# Designing a minibinder against DNA polymerase III subunit epsilon

A tryptophan set between a lysine and a proline marks a loop-rich site on DNA polymerase III subunit epsilon, the proofreading subunit of the bacterial replicative polymerase. Facing this target is a minibinder of 82 residues.

Target sequence: MYLFFDTETTGLPKSWKAPVTDLGNWPHIVQIAWAIFDEDGKRIAFHDYIIKPEDFVIPESATAIHGISTARALKKGRPAAEVLKEFSGAILDATRLVAHNLDFDEKMVRVELLRQGMPDVLGTIPMPKICTMKNSTAYCKIPGPYGDKWPKLSELHIKLFEVDFEDQHNAASDVLCCAKCFFELKRHSVICDSLSVPS

Starting binder: MEVRFTREEFEELEKAALRQIRADHAGDPERRRRAERALKRLKALFKREGDDVVLDTDEYDLTLDEIEVLEDIFMIWRFANQ

Predicted starting complex, target first:
């Protein structure tokens, strides 16, 4: 079973090289969505939660990107500990973890688990972790300042399907788009998910 | 090798790189000053070409500090554009 996830946050870290234990370096999660798919690409489950900001505000610059204001998150959000308990359960039942720009979203979840005093399930459980961004870089071949750039999710979707997708920078839309792109990349033999390596 | 950013991109990358240098070396003022000097020297090596700034790394003997800061700039750019 594949677990796809995506987060929206209050911004970017101060340093991309800081450990997850440097809690003040990292932004806060404001939305997390995840979806569970079977081996045939059928969606089994879908979850989408706004996180209630408990000791922070959401900057207007972040709200401009994802549409989640502090007021909206206070009104509609759930406590981070409750949402992360559910997500941790989904992680423990999954055989593969998939995200677009997985390194960032994984670190954000791990930081929040530590903030909540919860077990670091992502840092301790060995499972295949597949980044659609890194694994599609050569396929997309988009020029960057230093060779091929890491594609945005929208750029990958356009490369695969010749059209863009709707409601970007919403974790719910982004996670479903990531899943669509992942299975198409598998169909094109761009991604090998290691659990099927022949001997 | 040619490294190319728009001028606007590079201005934002310089600010982000300085924040990272200060965070990474908060307890080590000498390492912070070396990294800040490397960033300043790299900035001076980028030549303006219209709306872009360009560095050909083959034209210069970059120091280890300058190479490290340039690599940090690339990683910041990569993460910020995703």
């Amino acid at each position: 079973m594949y677990l796809f996830f995506d987060t929206e946050t209050t911004g970017l870290p101060k340093s991309w090289k800081a450990p997850v234990t440097d809690l003040g370096n990292w932004p806060h999660i404001v939305q997390i969505a995840w979806a569970i798919f079977d081996e045939d690409g059928k969606r089994i489950a879908f979850h989408d939660y706004i996180i209630k900001p408990e000791d922070f505000v959401i900057p207007e610059s972040a709200t401009a990107i994802h549409g989640i204001s502090t007021a909206r998150a206070l009104k509609k959000g759930r406590p981070a500990a409750e949402v992360l308990k559910e997500f941790s359960g989904a992680i423990l039942d999954a055989t593969r973890l998939v995200a677009h720009n997985l390194d960032f979203d994984e670190k954000m979840v791990r930081v929040e688990l530590l903030r909540q005093g919860m077990p670091d399930v992502l840092g301790t459980i060995p499972m295949p972790k597949i980044c659609t961004m890194k694994n599609s870089t050569a396929y997309c071949k988009i020029p960057g300042p230093y060779g091929d750039k890491w594609p945005k999710l929208s750029e990958l979707h356009i490369k695969l399907f010749e059209v863009d997708f709707e409601d970007q920078h919403n974790a719910a839309s982004d996670v479903l788009c990531c899943a669509k792109c992942f299975f198409e990349l598998k169909r094109h033999s761009v991604i090998c998910d290691s659990l099927s390596v022949p001997s | 090798m040619e490294v190319r950013f728009t001028r606007e991109e590079f201005e934002e990358l310089e600010k982000a790189a300085l924040r990272q240098i200060r965070a990474d070396h908060a307890g080590d003022p000498e390492r912070r000053r070396r990294a800040e000097r490397a960033l300043k020297r790299l900035k001076a090596l980028f030549k303006r070409e219209g709306d872009d700034v360009v560095l050909d790394t083959d034209e210069y003997d970059l120091t280890l500090d300058e190479i490290e800061v340039l690599e940090d700039i690339f990683m910041i750019w990569r993460f910020a554009n995703q």

That tryptophan is target Trp150, which shares a loop with Pro145, Tyr146 and Lys149. Another target loop runs from Leu12 to Lys17. The binder's helix 3 spans both, while its helix 1 meets the latter.

All structures and outcomes here are computed, with each verdict resting on the score of a predicted interface and none on an experiment. Each round alters the running best, which is initially the starting binder.

## Round 1: Glu68Pro

Binder Glu68, in helix 3, forms a salt bridge with target Lys17. What happens when proline replaces it?

Prediction: The calculation rates the two designs about equally, and Glu68 stays. Pro68 has no steady target contact, while binder Asn81 gains a backbone hydrogen bond to target Lys149. This particular salt bridge appears dispensable.

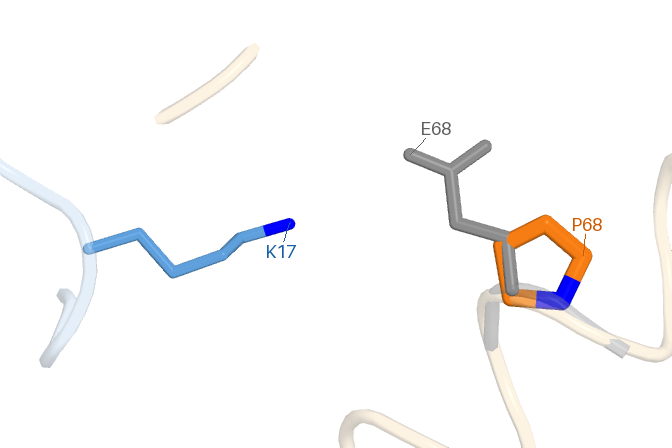
Glu68Pro beside target Lys17, with the old side chain in gray, the new one in orange and the target in blue. The close-ups each come from a single predicted structure, whose polar contacts are dashed; a bond that most other predictions lack is treated as absent in the text.

## Round 2: Ala16Leu

Binder Ala16, in helix 1, makes no lasting contact with the target. Does a leucine here matter?

Prediction: Ala16Leu is favored by the calculation and joins the running best. Leu16 has no steady contact either, but binder Arg19 now hydrogen-bonds to the backbone of target Leu12 and Pro13, and binder Ile76 meets target Trp16. The larger side chain may act indirectly, adjusting how the helices sit.

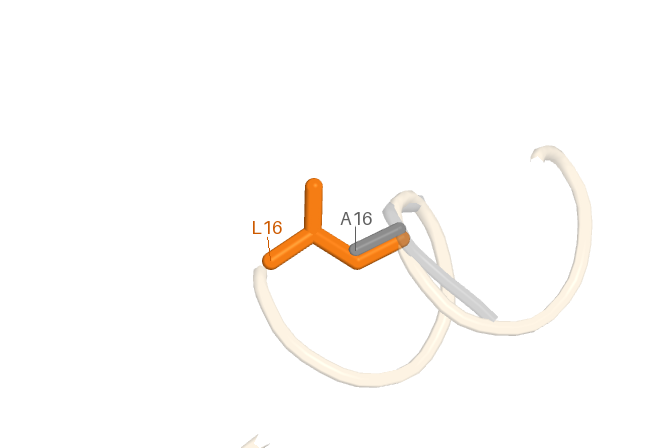
Ala16Leu, with no target residue near enough to be drawn.

## Round 3: Phe79Leu

Binder Phe79, in helix 3, rests against target Trp16 and Trp150. How does leucine compare?

Prediction: Leucine is inferior by the score, so Phe79 remains. Leu79 touches the same tryptophans, but a flat aromatic ring probably fits them better than a smaller, branched side chain does.

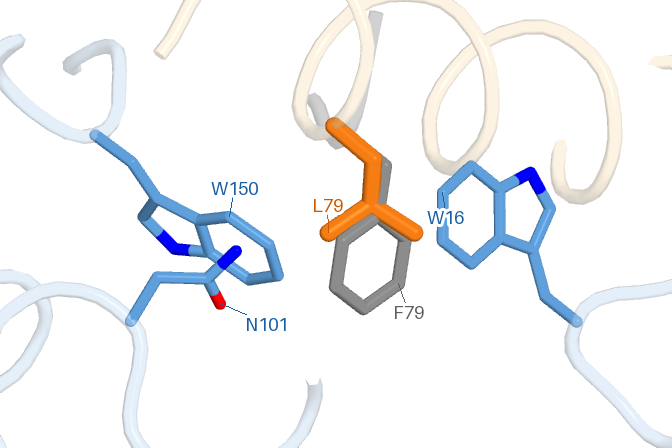
Phe79Leu with target Trp16, Asn101 and Trp150.

## Round 4: Trp77Phe

Binder Trp77, in helix 3, lies against target Pro145 and Lys149. What does the smaller ring of phenylalanine do?

Prediction: The variant is superior by the score and becomes the running best. Phe77 touches only target Pro145, but binder Arg4 gains a backbone-to-backbone hydrogen bond with that proline, and binder Arg78 now contacts and hydrogen-bonds to target Tyr146. In this setting, the smaller ring may let neighboring groups approach the loop.

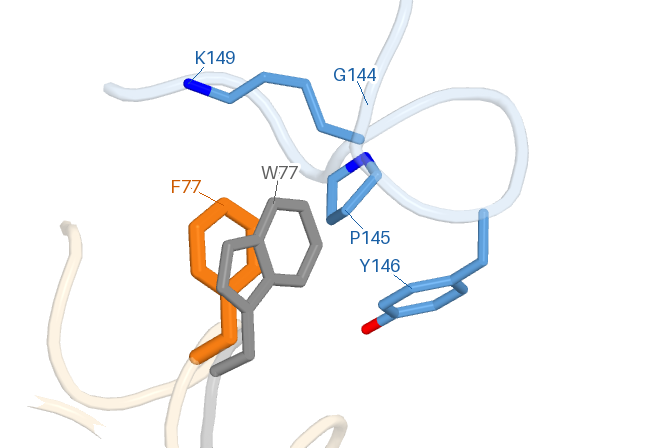
Trp77Phe with target Gly144, Pro145, Tyr146 and Lys149.

## Round 5: Asp72Thr/Phe74Tyr

In the binder's helix 3, Asp72 forms a salt bridge with target Lys17, while Phe74 touches target Tyr146 and makes a backbone hydrogen bond to it. How do threonine and tyrosine fare?

Prediction: The pair is strongly disfavored by the calculation and is dropped. No reliable arrangement of the complex emerges. Losing the charge opposite target Lys17 is a plausible cause, though this round cannot separate the substitutions.

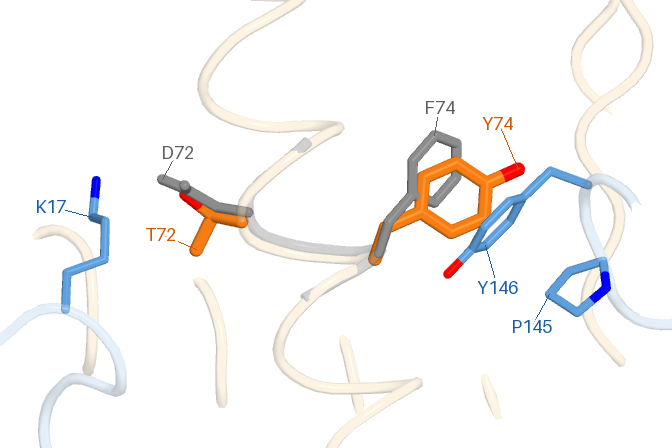
Asp72Thr/Phe74Tyr overlaid on the earlier pose, with target Lys17, Pro145 and Tyr146.

## Round 6: Arg78Pro/Ala80Pro

Binder Arg78 contacts target Tyr146 and Trp150, and binder Ala80 just grazes target Leu12 and Trp16. What follows if both become proline?

Prediction: This variant is far inferior by the score and is set aside, its placement on the target uncertain. Proline lacks the backbone amide hydrogen that a helix relies on, so the pair probably distorts helix 3 as well as removing the arginine's contacts.

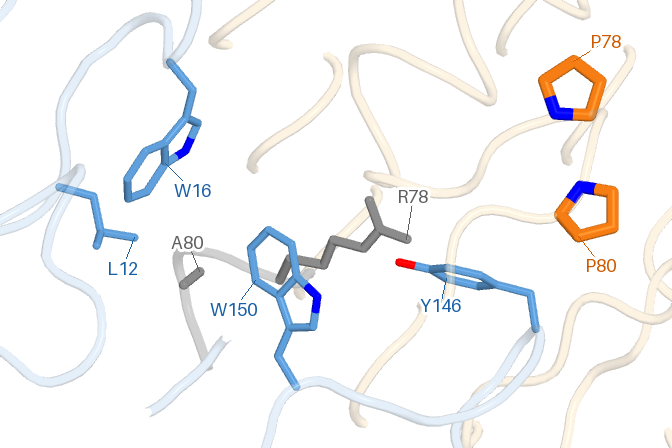
Arg78Pro/Ala80Pro overlaid on the earlier pose, with target Leu12, Trp16, Tyr146 and Trp150.

## Round 7: Ala23Asp

Binder Ala23, in helix 1, sits against target Lys14. What is the effect of an aspartate beside that lysine?

Prediction: Ala23Asp is heavily disfavored by the calculation, and alanine stays. The binder cannot be placed with confidence. A nearby lysine does not guarantee a salt bridge: the alanine may face its hydrocarbon stem, where a carboxylate would be crowded and cut off from water.

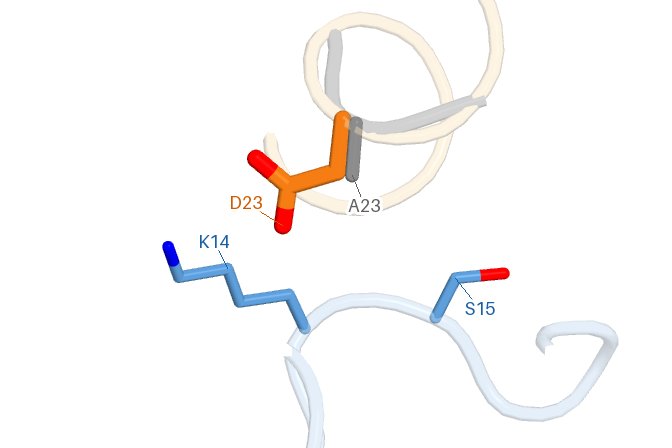
Ala23Asp overlaid on the earlier pose, with target Lys14 and Ser15.

## Round 8: Asp72Ser

Binder Asp72 pairs its negative charge with target Lys17. How does a small, neutral serine compare?

Prediction: By the score, serine is far inferior, and it is not kept. The complex has no dependable pose, which suggests that a hydroxyl cannot stand in for the carboxylate. Losing Asp72 could therefore explain round 5 as well, leaving the effect of Phe74Tyr unknown.

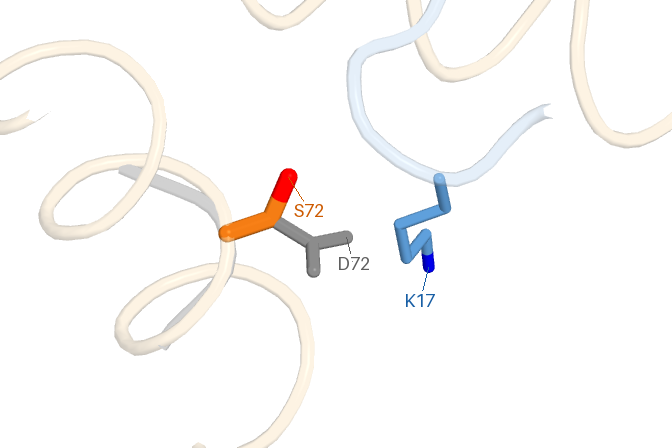
Asp72Ser overlaid on the earlier pose, with target Lys17.

## Round 9: Arg78Trp/Phe79Glu

Binder Arg78 meets target Tyr146 and Trp150, while binder Phe79 touches target Trp16, Asp103 and Trp150. What if the first becomes aromatic and the second acidic?

Prediction: The combination is disfavored by the calculation, so the running best stands. The binder sits differently, with Trp78 against target Trp16, Asp103, Phe104 and Trp150, and Glu79 against target Tyr146 and Trp150. It may shift so that the new ring fills the space phenylalanine has left.

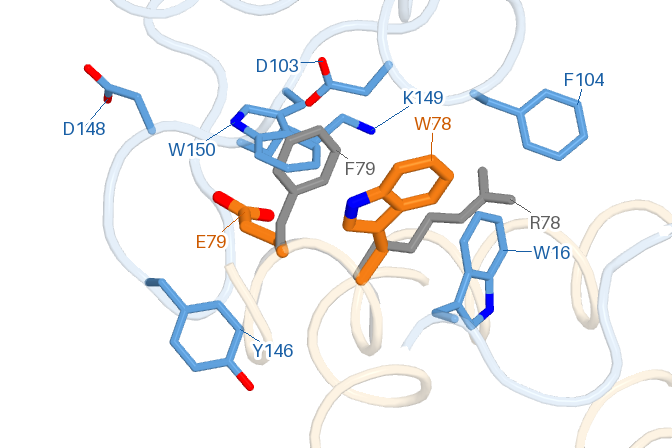
Arg78Trp/Phe79Glu with the old binder overlaid on the new pose, near target Trp16, Asp103, Phe104, Tyr146 and Trp150.

## Round 10: Phe77Asp/Arg78Asn

Binder Phe77 covers target Pro145, and binder Arg78 reaches target Tyr146 and Trp150. How do short, polar side chains perform here?

Prediction: They are far inferior by the score and are discarded. There is no trustworthy pose to inspect. Lost nonpolar contact and the low helix propensity of aspartate and asparagine may both contribute, but neither substitution is tested alone.

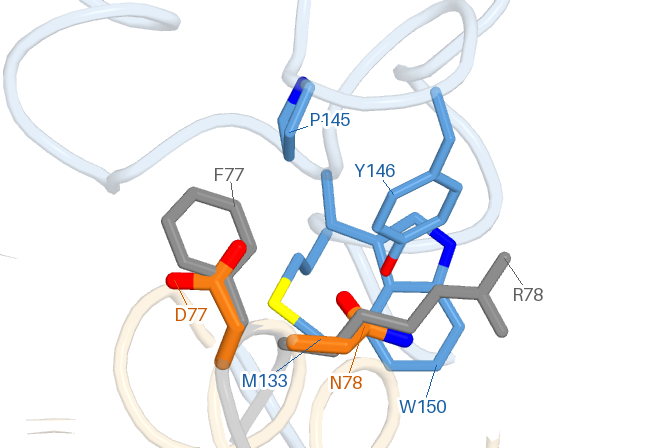
Phe77Asp/Arg78Asn overlaid on the earlier pose, with target Met133, Pro145, Tyr146 and Trp150.

## Round 11: Phe74Lys/Arg78Gln

Binder Phe74 and Arg78 both touch and hydrogen-bond to target Tyr146, and the arginine also meets target Trp150. What do lysine and glutamine change?

Prediction: Together they are favored by the calculation, and both carry forward. Lys74 preserves the phenylalanine's contacts. Gln78 keeps those of the arginine, adding contact with target Lys149 and a hydrogen bond to the backbone of target Trp150. Binder Val3 also reaches target Tyr146. A neutral amide may suit this lysine-bearing loop better than a positive charge, although the credit belongs to the pair.

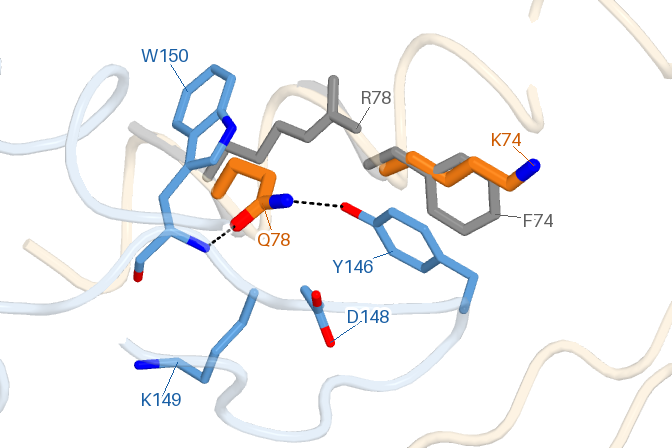
Phe74Lys/Arg78Gln with target Tyr146, Asp148, Lys149 and Trp150.

## Round 12: Phe77Trp/Ala80Leu

Binder Phe77 rests on target Pro145, while binder Ala80 only brushes target Leu12 and Trp16. What comes of enlarging both?

Prediction: Superior by the score, this variant becomes the running best. Trp77 touches target Pro145 and Lys149, and Leu80 reaches target Leu12. Binder Gln78 gains a hydrogen bond to the backbone of target Asp148, the binder's Asn81 backbone bonds to target Lys149, and binder Gln82 meets target Trp150. Hydrogen bonds from binder Arg19 to target Leu12 and binder Lys74 to target Tyr146 disappear.

Added nonpolar contact may explain the gain. Since phenylalanine outranks tryptophan in round 4, either leucine offsets a cost or the preference at position 77 depends on its neighbors.

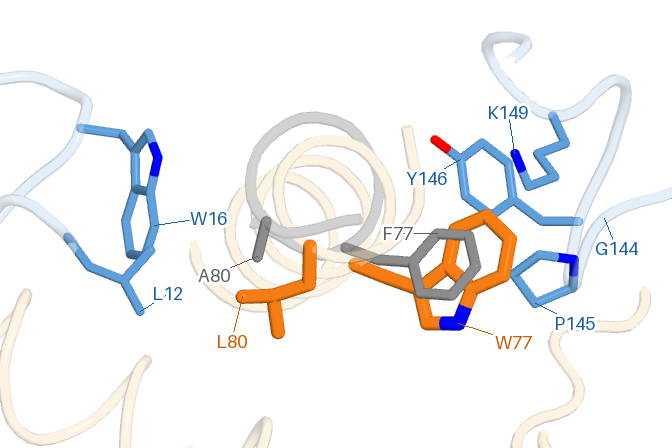
Phe77Trp/Ala80Leu with target Leu12, Trp16, Pro145 and Lys149.

## Round 13: Asp72Pro

Binder Asp72 now lies against target Lys17 as well as forming a salt bridge with it. How does proline fare at this position?

Prediction: Proline is strongly disfavored by the calculation, and Asp72 is retained. Pro72 makes no stable target contact, binder Glu68 and Gln20 lose their contacts with target Lys17, and binder Leu80 leaves target Leu12. As with serine and threonine, the missing charge is the likely problem, perhaps compounded by helix strain.

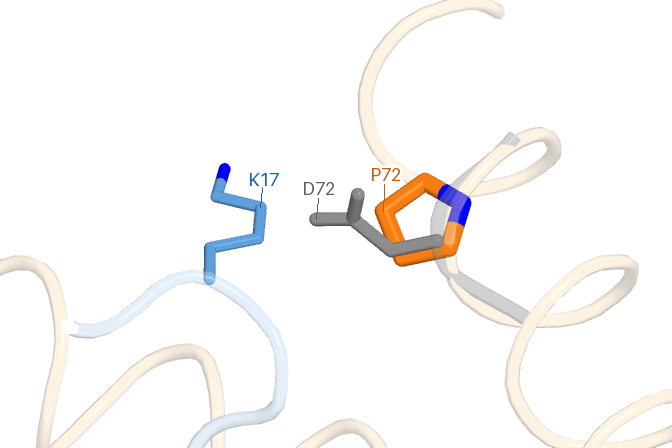
Asp72Pro with target Lys17.

## Round 14: Asn81Met

Binder Asn81, at the end of helix 3, makes a backbone hydrogen bond to target Lys149. Does methionine make a difference?

Prediction: The score is essentially unchanged, so Asn81 stays. Met81 leans on target Lys149 instead. Binder Lys74 regains its backbone bond to target Tyr146, and binder Phe79 touches target Asn101. Binder Gln82 trades packing against target Asn101 and Trp150 for a hydrogen bond to the latter's backbone. The gains and losses seem to cancel.

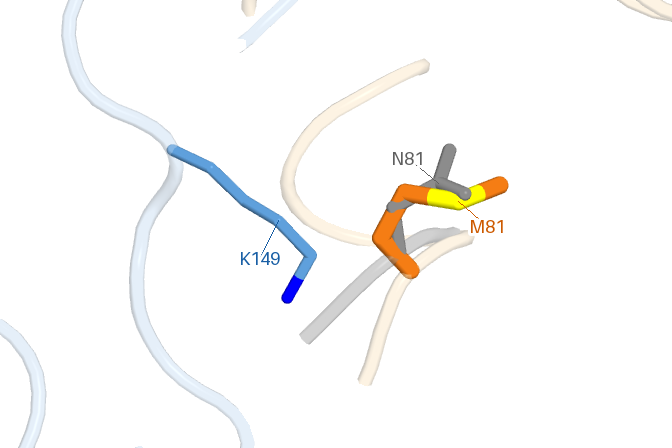
Asn81Met with target Lys149.

## Round 15: Phe79Arg

Binder Phe79 contacts target Trp16 and Trp150. What happens with arginine, whose charged group can stack on aromatic rings?

Prediction: Arginine is far inferior by the score and is not adopted. In an altered pose, Arg79 touches target Trp150 and hydrogen-bonds to the backbone of target Asp148, but no longer meets target Trp16. Along with rounds 3 and 9, this suggests a preference for a nonpolar ring spanning the tryptophans.

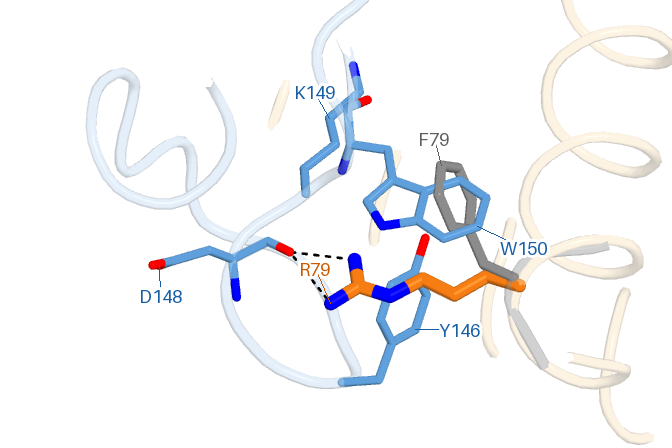
Phe79Arg with the old binder overlaid on the new pose, near target Tyr146, Asp148, Lys149 and Trp150.

## Round 16: Gln20Asp

Binder Gln20, in helix 1, touches target Ser15 and Lys17 and hydrogen-bonds to the backbone of target Trp16. How does aspartate compare?

Prediction: Gln20Asp is sharply disfavored by the calculation, leaving glutamine in place. Asp20 still meets target Trp16 and Lys17 and hydrogen-bonds to target Ser15. Binder Asp24 loses its bond to that serine and settles against target Lys17, while binder Glu68 loses its salt bridge. Binder Leu16 and Leu80 gain contact with target Trp16, and Leu80 leaves target Leu12. These exchanges do not readily explain so large a drop, though another acid may crowd an already negative patch.

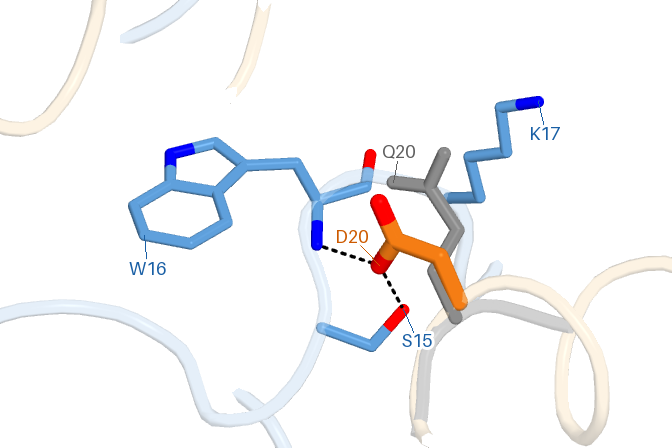
Gln20Asp with the old binder overlaid on the new pose, near target Ser15, Trp16 and Lys17.

## What this target wants from a binder

The overall best is the design from round 12, which is far superior to the start by the score and has a confidently predicted interface. Its net substitutions are Ala16Leu/Phe74Lys/Arg78Gln/Ala80Leu.

Final binder: MEVRFTREEFEELEKLALRQIRADHAGDPERRRRAERALKRLKALFKREGDDVVLDTDEYDLTLDEIEVLEDIKMIWQFLNQ

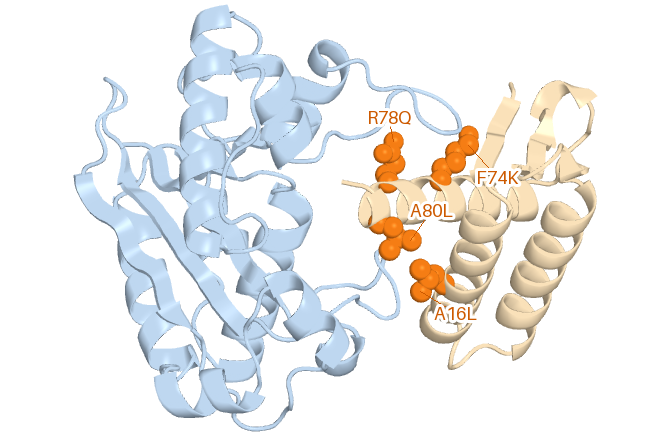
The final complex, with the target in pale blue, the binder in pale orange and side chains that differ from the start as orange spheres.

The predictions favor a binder that engages both target loops, anchored by an aspartate at position 72 opposite target Lys17 and a phenylalanine at 79 against target Trp16 and Trp150. In helix 1 they prefer glutamine at 20 and alanine at 23 to aspartate. Leucines at binder positions 16 and 80 both end up against target Leu12, though only the first is tested alone.

Along the other loop, the favored designs place an aromatic ring at 77 on target Pro145, lysine at 74 beside target Tyr146, and glutamine at 78 bonding to the target backbone, the last two supported only as a pair. Binder positions 68 and 81 tolerate the substitutions tried.

The predictions argue against removing the charge at 72, replacing the ring at 79, adding aspartate at 20 or 23, or placing paired prolines or short polar residues in the stretch from 77 to 80.